Side-chain edits to a minibinder against a DUF806 family protein

The target, a DUF806 family protein: MATKAAELAMLLQDNVDKFEGLSANHIHAFMIPQDDTSTDVPILVINEVPMKSRSYANNTPLTELSRIQITYYCPPTYEGDIEGLARSVETFLLPEGYALYSDAGWAMTPDSQNITNTYKFNYIKDLLD

The starting binder, 89 residues long: SEEFEEKYSYFEELYEALKEKGDEKAAKIIEKAMELLEEYDFDDELFVSYLEIRAAKHPEYKEEYMEIKEMMKDKGFDAEALDDFLERN

Predicted structure:
């Protein structure tokens, strides 16, 4: 059984041809592995966001809700449209049950000069009647 | 908590207003959202997420989502994110 972060990473990897400027070996769950040494294309890291429930002690919830985030690490040499890439990922994910609720805003890291942003999504399973 | 009671009352009023207007499908959408989101204190972001995902999966109910959005605005709820989504789609 894969974690939600691993599931989302695999979903994006499996559909990577829908996203301009992205390749499957630069999409990761939890951390950037040492063998990903890219300095010229975006890297995506997917993490889970803690979520509290009023009724967490219930036996079986009617719906599974979880929060998950995607952090983009964009090198300063990248000449593509990073905002367009992020939008295409967001648009692809919505009918898959992931809705954007937070956009941290692009910021530059002090030492690497990478431009980064974090997008947070609510994942909702079993929305249908 | 007081915030939970206020949110619950708000969604009950939204549901009843839609029923009174005769919009049974829109009222049903709100009823389902209350059922799913009660455990999460009707978090605003989760409610909007629910409507956005449902609209993406079931665009045939677009008029119902717009009616819900209009009623939310009448009741003073922040519908900006839902409004943006519906205008895009």
């Amino acid at each position: 059984m894969a974690t939600k972060a691993a599931e989302l990473a695999m979903l994006l990897q499996d559909n990577v041809d829908k996203f301009e400027g992205l390749s499957a070996n630069h999409i990761h769950a939890f951390m950037i592995p040492q063998d990903d040494t890219s300095t010229d294309v975006p890297i995506l890291v997917i993490n889970e966001v803690p979520m509290k429930s009023r009724s967490y002690a219930n036996n079986t919830p009617l719906t599974e809700l979880s929060r998950i985030q995607i952090t983009y690490y964009c090198p300063p040499t990248y000449e593509g449209d990073i905002e367009g890439l992020a939008r295409s990922v967001e648009t692809f994910l919505l009918p898959e049950g992931y809705a954007l609720y937070s956009d941290a805003g692009w910021a530059m890291t002090p030492d690497s000069q990478n431009i980064t942003n974090t997008y947070k999504f609510n994942y909702i399973k079993d929305l249908l009647d | 908590s007081e915030e939970f009671e206020e949110k619950y009352s708000y969604f009950e009023e939204l549901y009843e207003a839609l029923k009174e207007k005769g919009d049974e499908k829109a009222a049903k959408i709100i009823e389902k959202a209350m059922e799913l989101l009660e455990e999460y204190d009707f978090d605003d972001e989760l409610f909007v997420s629910y409507l956005e995902i449902r609209a993406a999966k079931h665009p045939e109910y677009k008029e119902e989502y717009m009616e819900i959005k209009e009623m939310m605005k009448d009741k003073g709820f922040d519908a900006e994110a839902l409004d943006d989504f519906l205008e895009r789609n």

The site lay mainly on the target's strands, which displayed Leu65, Arg67, Ala99, Tyr101, Asn122, Ile124 and Asp126, beside a helical patch at Leu94 and Pro95. The binder laid its third helix across this surface, with further contacts from its second and fifth helices. All structures and binding outcomes described here were computed rather than measured.

1. Ser49Phe, in the binder's third helix, greatly reduced predicted binding. Serine had hydrogen-bonded to target Asn122. Phenylalanine lay against target Ala99, Tyr101 and Asn122 but could not make that bond, and the binder shifted, loosening the contacts of its Glu45 and Leu46. The spot seemed to suit a small polar side chain.

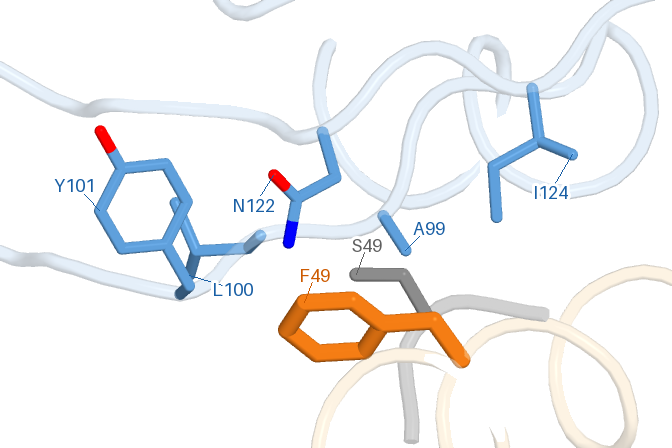
Ser49Phe, with the old side chain in gray, the new one in orange, and target residues including Ala99, Tyr101 and Asn122 in blue. Each close-up shows one of several predicted models, with close polar atoms joined by dashes; the description keeps to bonds found in a majority of the models.

2. Ala56Val, further along that helix, gave a predicted loss. Both side chains rested on target Leu94 and Pro95, so the contacts alone did not explain it. Valine branches at its beta carbon, close to the backbone, and may have fitted the helix poorly.

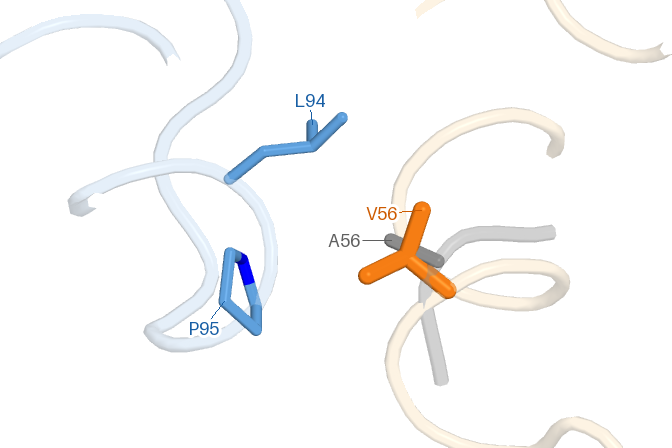
Ala56Val beside target Leu94 and Pro95.

3. With Ile53Trp, the predicted loss was large. Isoleucine had nestled against target Gly97, Ala99 and Ile124, whereas the mutant could not be placed reliably on the target. The double ring was probably too bulky for the middle of the interface.

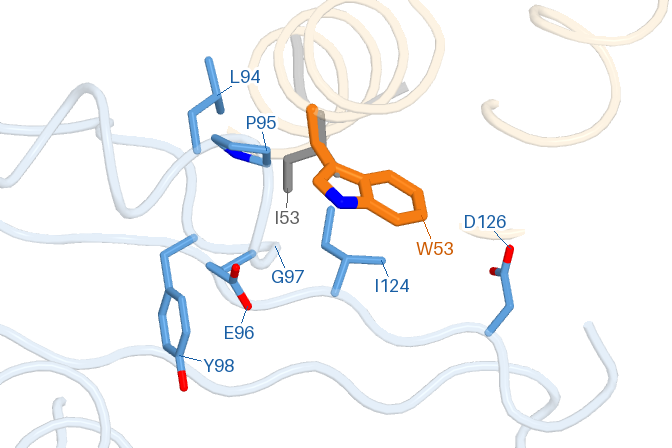
Ile53Trp near target Gly97, Tyr98 and Ile124.

4. Ala56Met left predicted binding essentially unchanged. Methionine still touched target Leu94 and Pro95, although binder Glu45 lost its salt bridge to target Arg67 and binder Lys57 left Pro95. That a longer, flexible side chain was tolerated suggested that valine's problem had been shape more than size.

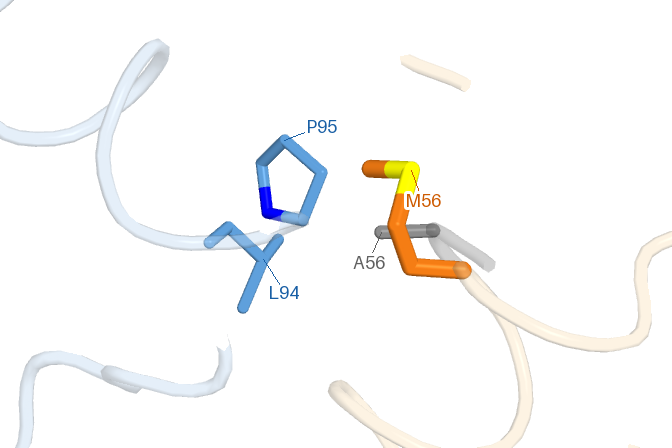
Ala56Met beside target Leu94 and Pro95.

5. Glu39Leu and Lys57Gln together made little difference to predicted binding. In the second helix, Glu39 had only grazed target Arg54 and Pro61, while leucine settled against target Leu62. Glutamine kept lysine's contact with target Pro95 and added a hydrogen bond to its backbone. These new contacts brought no net benefit, and the starting binder remained the best design so far.

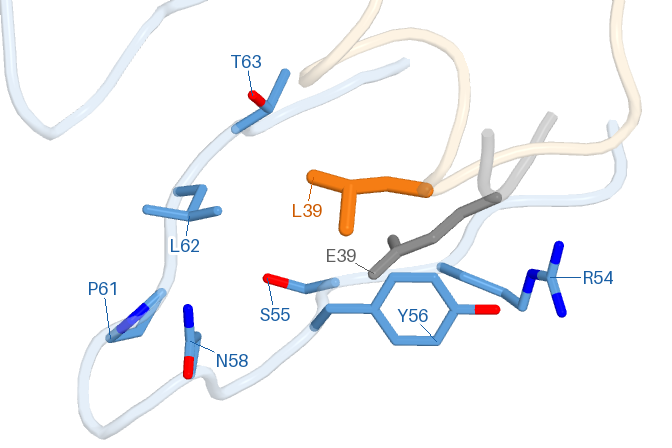
Glu39Leu near target Arg54, Pro61 and Leu62.

6. Predicted binding was reduced by Lys57Glu. Lysine had leaned on target Pro95, but glutamate hardly reached Pro95 or Gly97, and binder Arg54 lost its salt bridge to target Asp129. A negative charge may have been unwelcome near the target's backbone carbonyls and acidic residues.

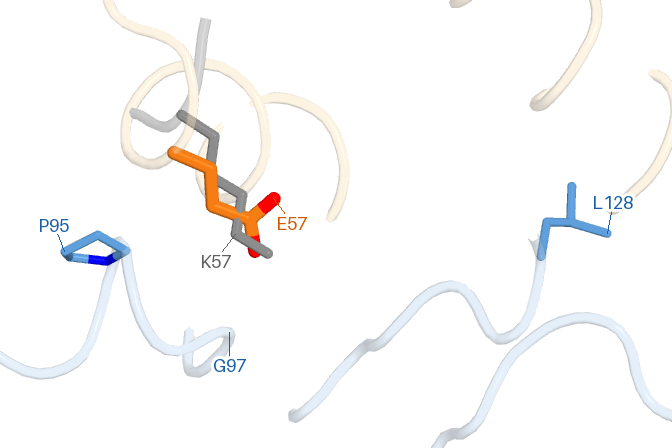
Lys57Glu near target Pro95, Gly97 and Leu128.

7. Ile30Val with Glu52Leu improved predicted binding, and this mutant became the best design so far. Binder position 30 had no lasting contact with the target in either form. At position 52, in the third helix, glutamate had merely brushed target Leu94 and Ala99, whereas leucine packed against Leu94. Replacing a charge with a hydrophobic partner was a plausible explanation, but the two edits were not tested separately.

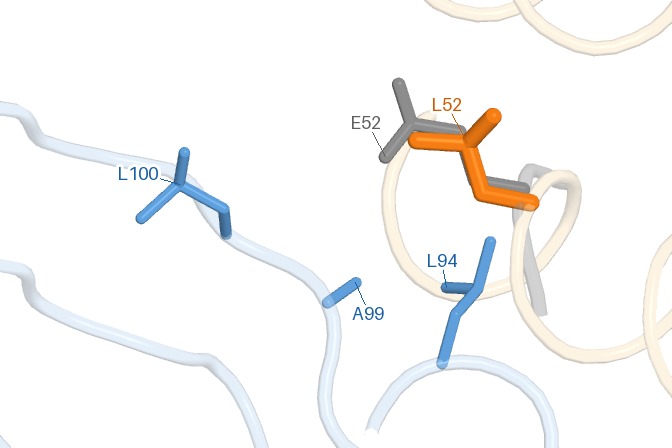
Glu52Leu near target Leu94, Ala99 and Leu100.

8. Lys32Arg, in the second helix, brought a predicted gain and was carried forward. Lysine had scarcely met target Asp126, while arginine formed a salt bridge with it, presumably helped by its longer reach and broad guanidinium group. Elsewhere, binder Arg88 moved away from the like-charged target Arg87. The bridge from binder Arg54 to target Asp129 disappeared, so it was apparently dispensable.

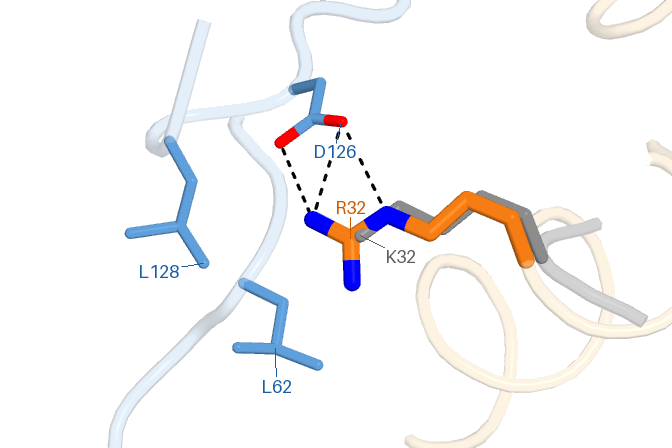
Lys32Arg near target Leu62, Asp126 and Leu128.

9. After Lys57Arg, predicted binding was about level with the best design so far. Arginine stayed on target Pro95 and added hydrogen bonds to the backbone of Pro95 and Glu96, but binder Leu36 and Ile53 gave up some packing. The changes may have offset each other, and lysine was retained.

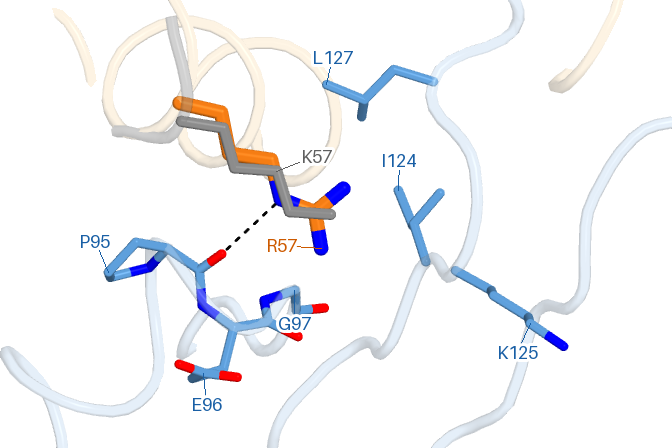
Lys57Arg near target Pro95, Glu96 and Gly97.

10. Lys57Tyr produced a large predicted loss. The ring abandoned target Pro95 for Leu128 and the binder shifted, with its Asp43 replacing Glu45 as the partner of target Arg67. Lysine, glutamine and arginine had all stayed on Pro95, so this position appeared to prefer a flexible side chain that could donate hydrogen bonds.

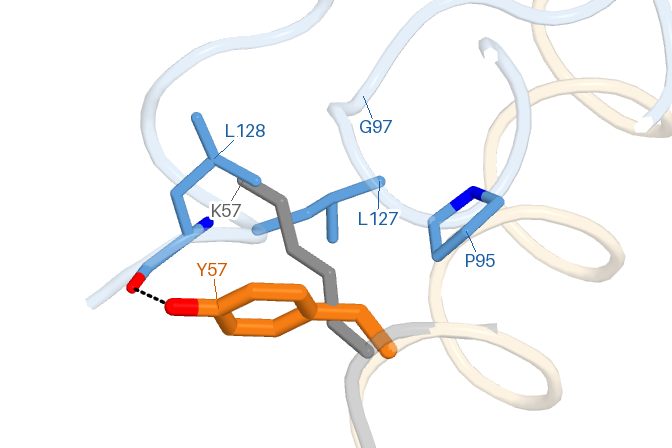
Lys57Tyr near target Pro95, Leu127 and Leu128.

11. Ala81Ser, in the fifth helix, reduced predicted binding. Neither residue had a stable contact with the target, and the interactions gained elsewhere did not account for a loss. Serine favors helices less than alanine does, so the effect may have arisen within the binder.

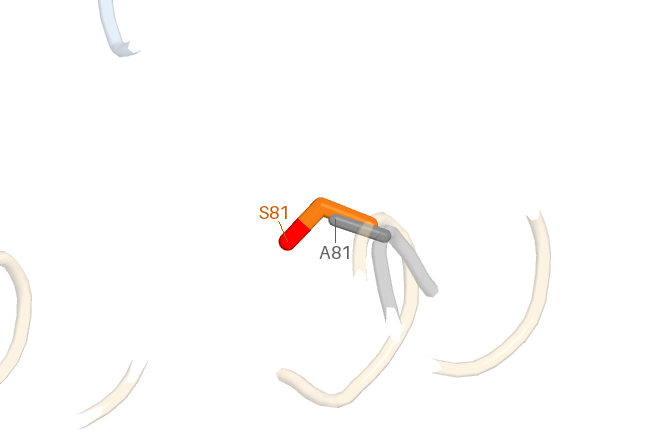
Ala81Ser, with no target residue close enough to be drawn.

12. For Leu52Ile, predicted binding was sharply reduced. Both isomers touched target Leu94, leaving no obvious explanation in the contacts. As with valine at binder position 56, branching next to the backbone may have strained the helix or spoiled the fit.

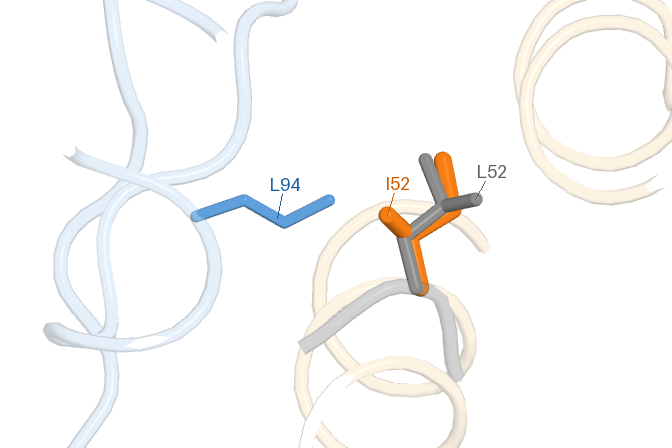
Leu52Ile beside target Leu94.

13. Combining Tyr40Asn and Ile53Phe led to a large predicted loss. Binder Tyr40 had covered target Ser53 and Leu65, and binder Ile53 had sat on target Gly97, Tyr98, Ala99 and Ile124. The mutant had no dependable modelled position on the target. Shrinking one packing residue, enlarging the other, or both could have been responsible.

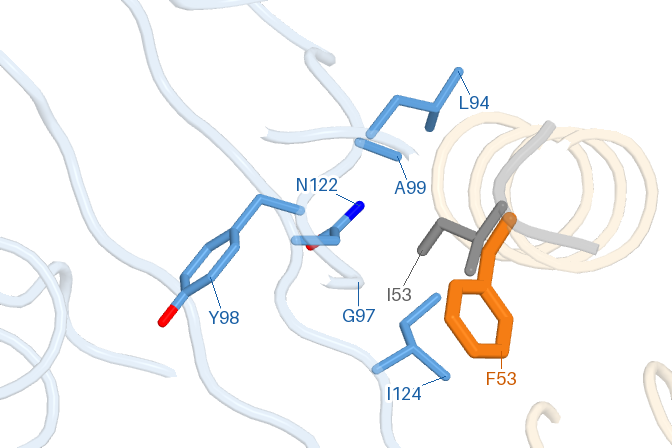
Ile53Phe near target Gly97, Tyr98, Ala99 and Ile124.

14. Asp83Glu improved predicted binding and was kept in the best design so far. This fifth-helix position made no persistent target contact before or after, so the interface offered no explanation. Glutamate has the same charge but suits helices better, and may have steadied the binder.

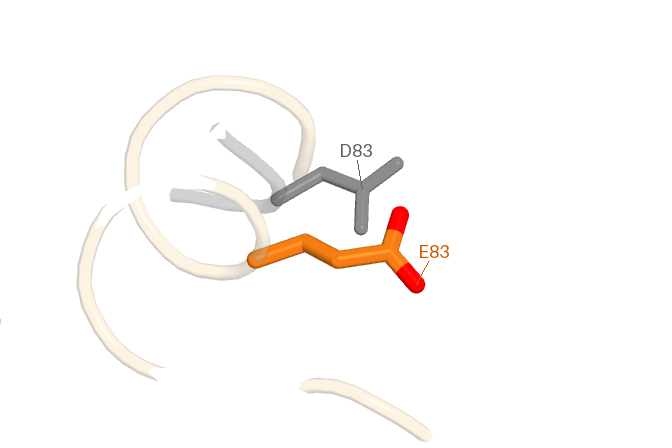
Asp83Glu, with no target residue near enough to be shown.

15. A predicted loss followed Glu45Asp, in the third helix. Glutamate had formed a salt bridge with target Arg67 and lain against Tyr101. Aspartate, one carbon shorter, only skimmed them, and new contacts elsewhere did not compensate. Reach evidently mattered here as well as charge.

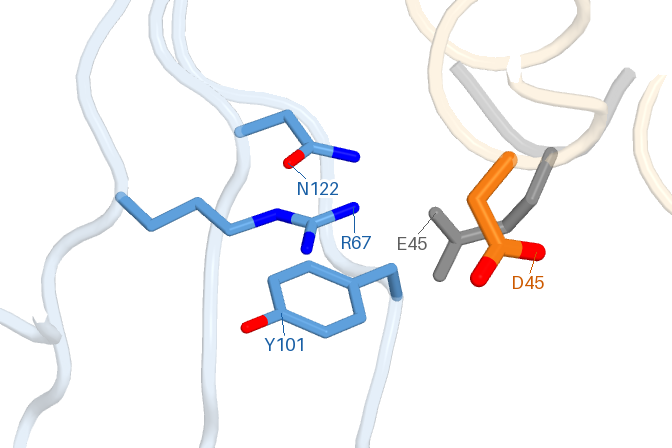
Glu45Asp near target Arg67, Tyr101 and Asn122.

16. Ala56Val, now made in the best design so far, greatly reduced predicted binding. Valine again touched target Leu94 and Pro95, but binder Leu52 came off Leu94, Ile53 left target Tyr98, and Glu39 lost its backbone hydrogen bond to target Ser55. The branched side chain may have crowded Leu52, which was absent the first time.

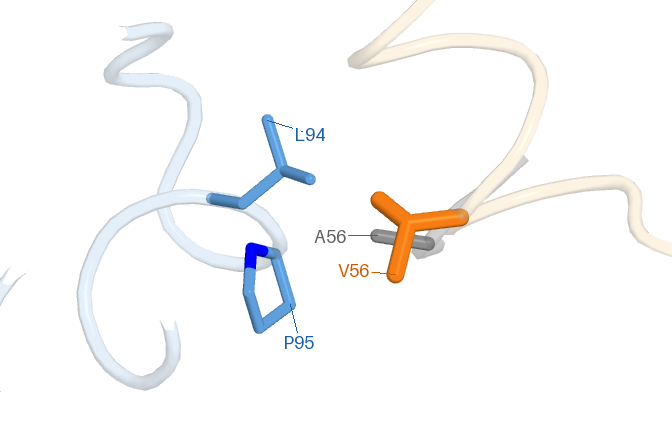
Ala56Val next to target Leu94 and Pro95.

17. Arg32Ser with Leu52Lys gave a predicted loss. Serine no longer reached target Asp126, removing the salt bridge, while lysine exchanged the packing on target Leu94 for a hydrogen bond to the backbone of Leu100. Both lost contacts had appeared in earlier improved mutants, but their shares of this loss could not be separated.

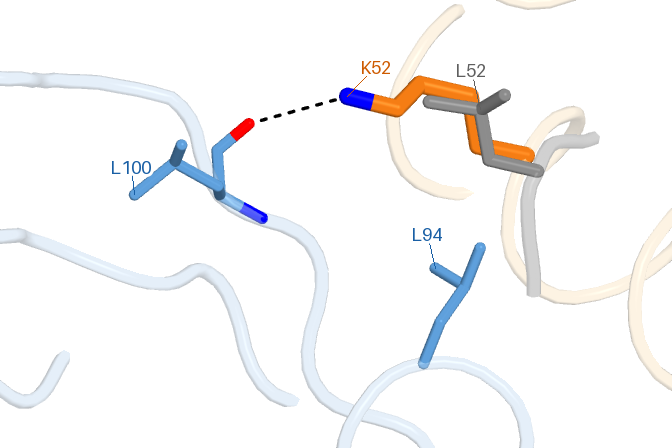
Leu52Lys near target Leu94 and Leu100.

18. Ile53Tyr reduced predicted binding by a wide margin. Tyrosine kept target Gly97 but traded Tyr98, Ala99 and Ile124 for Asp126. The binder shifted, its Tyr40 losing a hydrogen bond to the backbone of target Thr63 and its Lys57 leaving target Pro95. Like tryptophan, the ring probably demanded more room than the site offered.

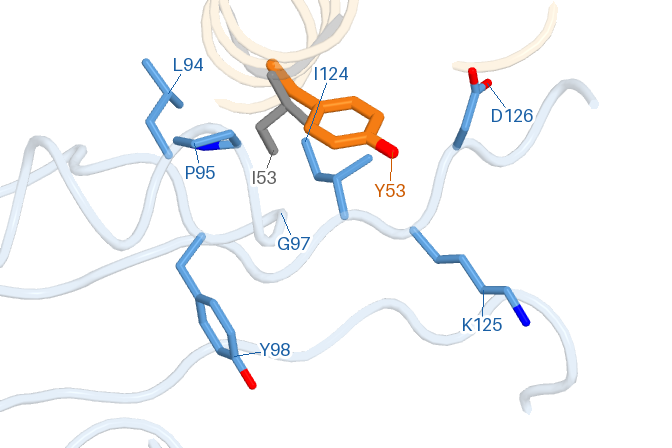
Ile53Tyr near target Gly97, Ile124 and Asp126.

The best design overall carried Ile30Val, Lys32Arg, Glu52Leu and Asp83Glu. Its predicted binding was greatly improved over the start, and its interface was modelled with confidence.

Its sequence: SEEFEEKYSYFEELYEALKEKGDEKAAKIVERAMELLEEYDFDDELFVSYLLIRAAKHPEYKEEYMEIKEMMKDKGFDAEALEDFLERN

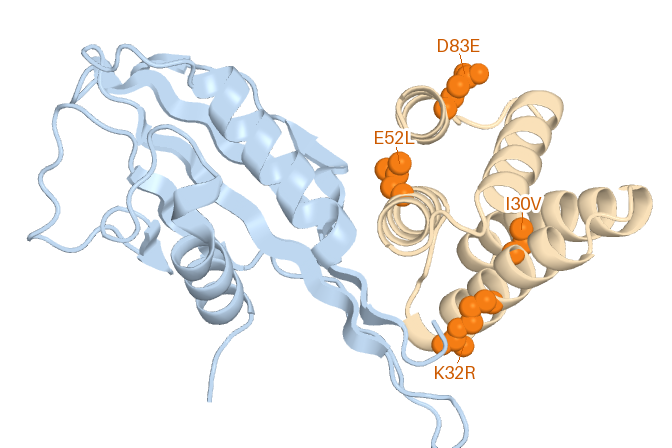
The final complex, with the target in pale blue, the binder in pale orange and the side chains that differ from the start as orange spheres.

Against this target, the predictions favored a closely fitting third helix. Binder position 53 called for a compact aliphatic residue, isoleucine, over target Gly97, Tyr98, Ala99 and Ile124. The target's Leu94 and Pro95 patch suited leucine at binder position 52, alanine or methionine at 56, and lysine or arginine at 57. Binder Tyr40, Leu46, Tyr50 and Phe85 supplied further packing, though none was tested alone.

Around this core, the predictions favored polar residues of the right length: serine at binder position 49 for target Asn122, glutamate at 45 for target Arg67, and arginine at 32 for target Asp126. Away from the interface, they preferred helix-friendly alanine at binder position 81 and glutamate at 83. They argued against aromatic rings at 49, 53 and 57, beta-branched residues at 52 and 56, a negative charge at 57, and a shorter acid at 45.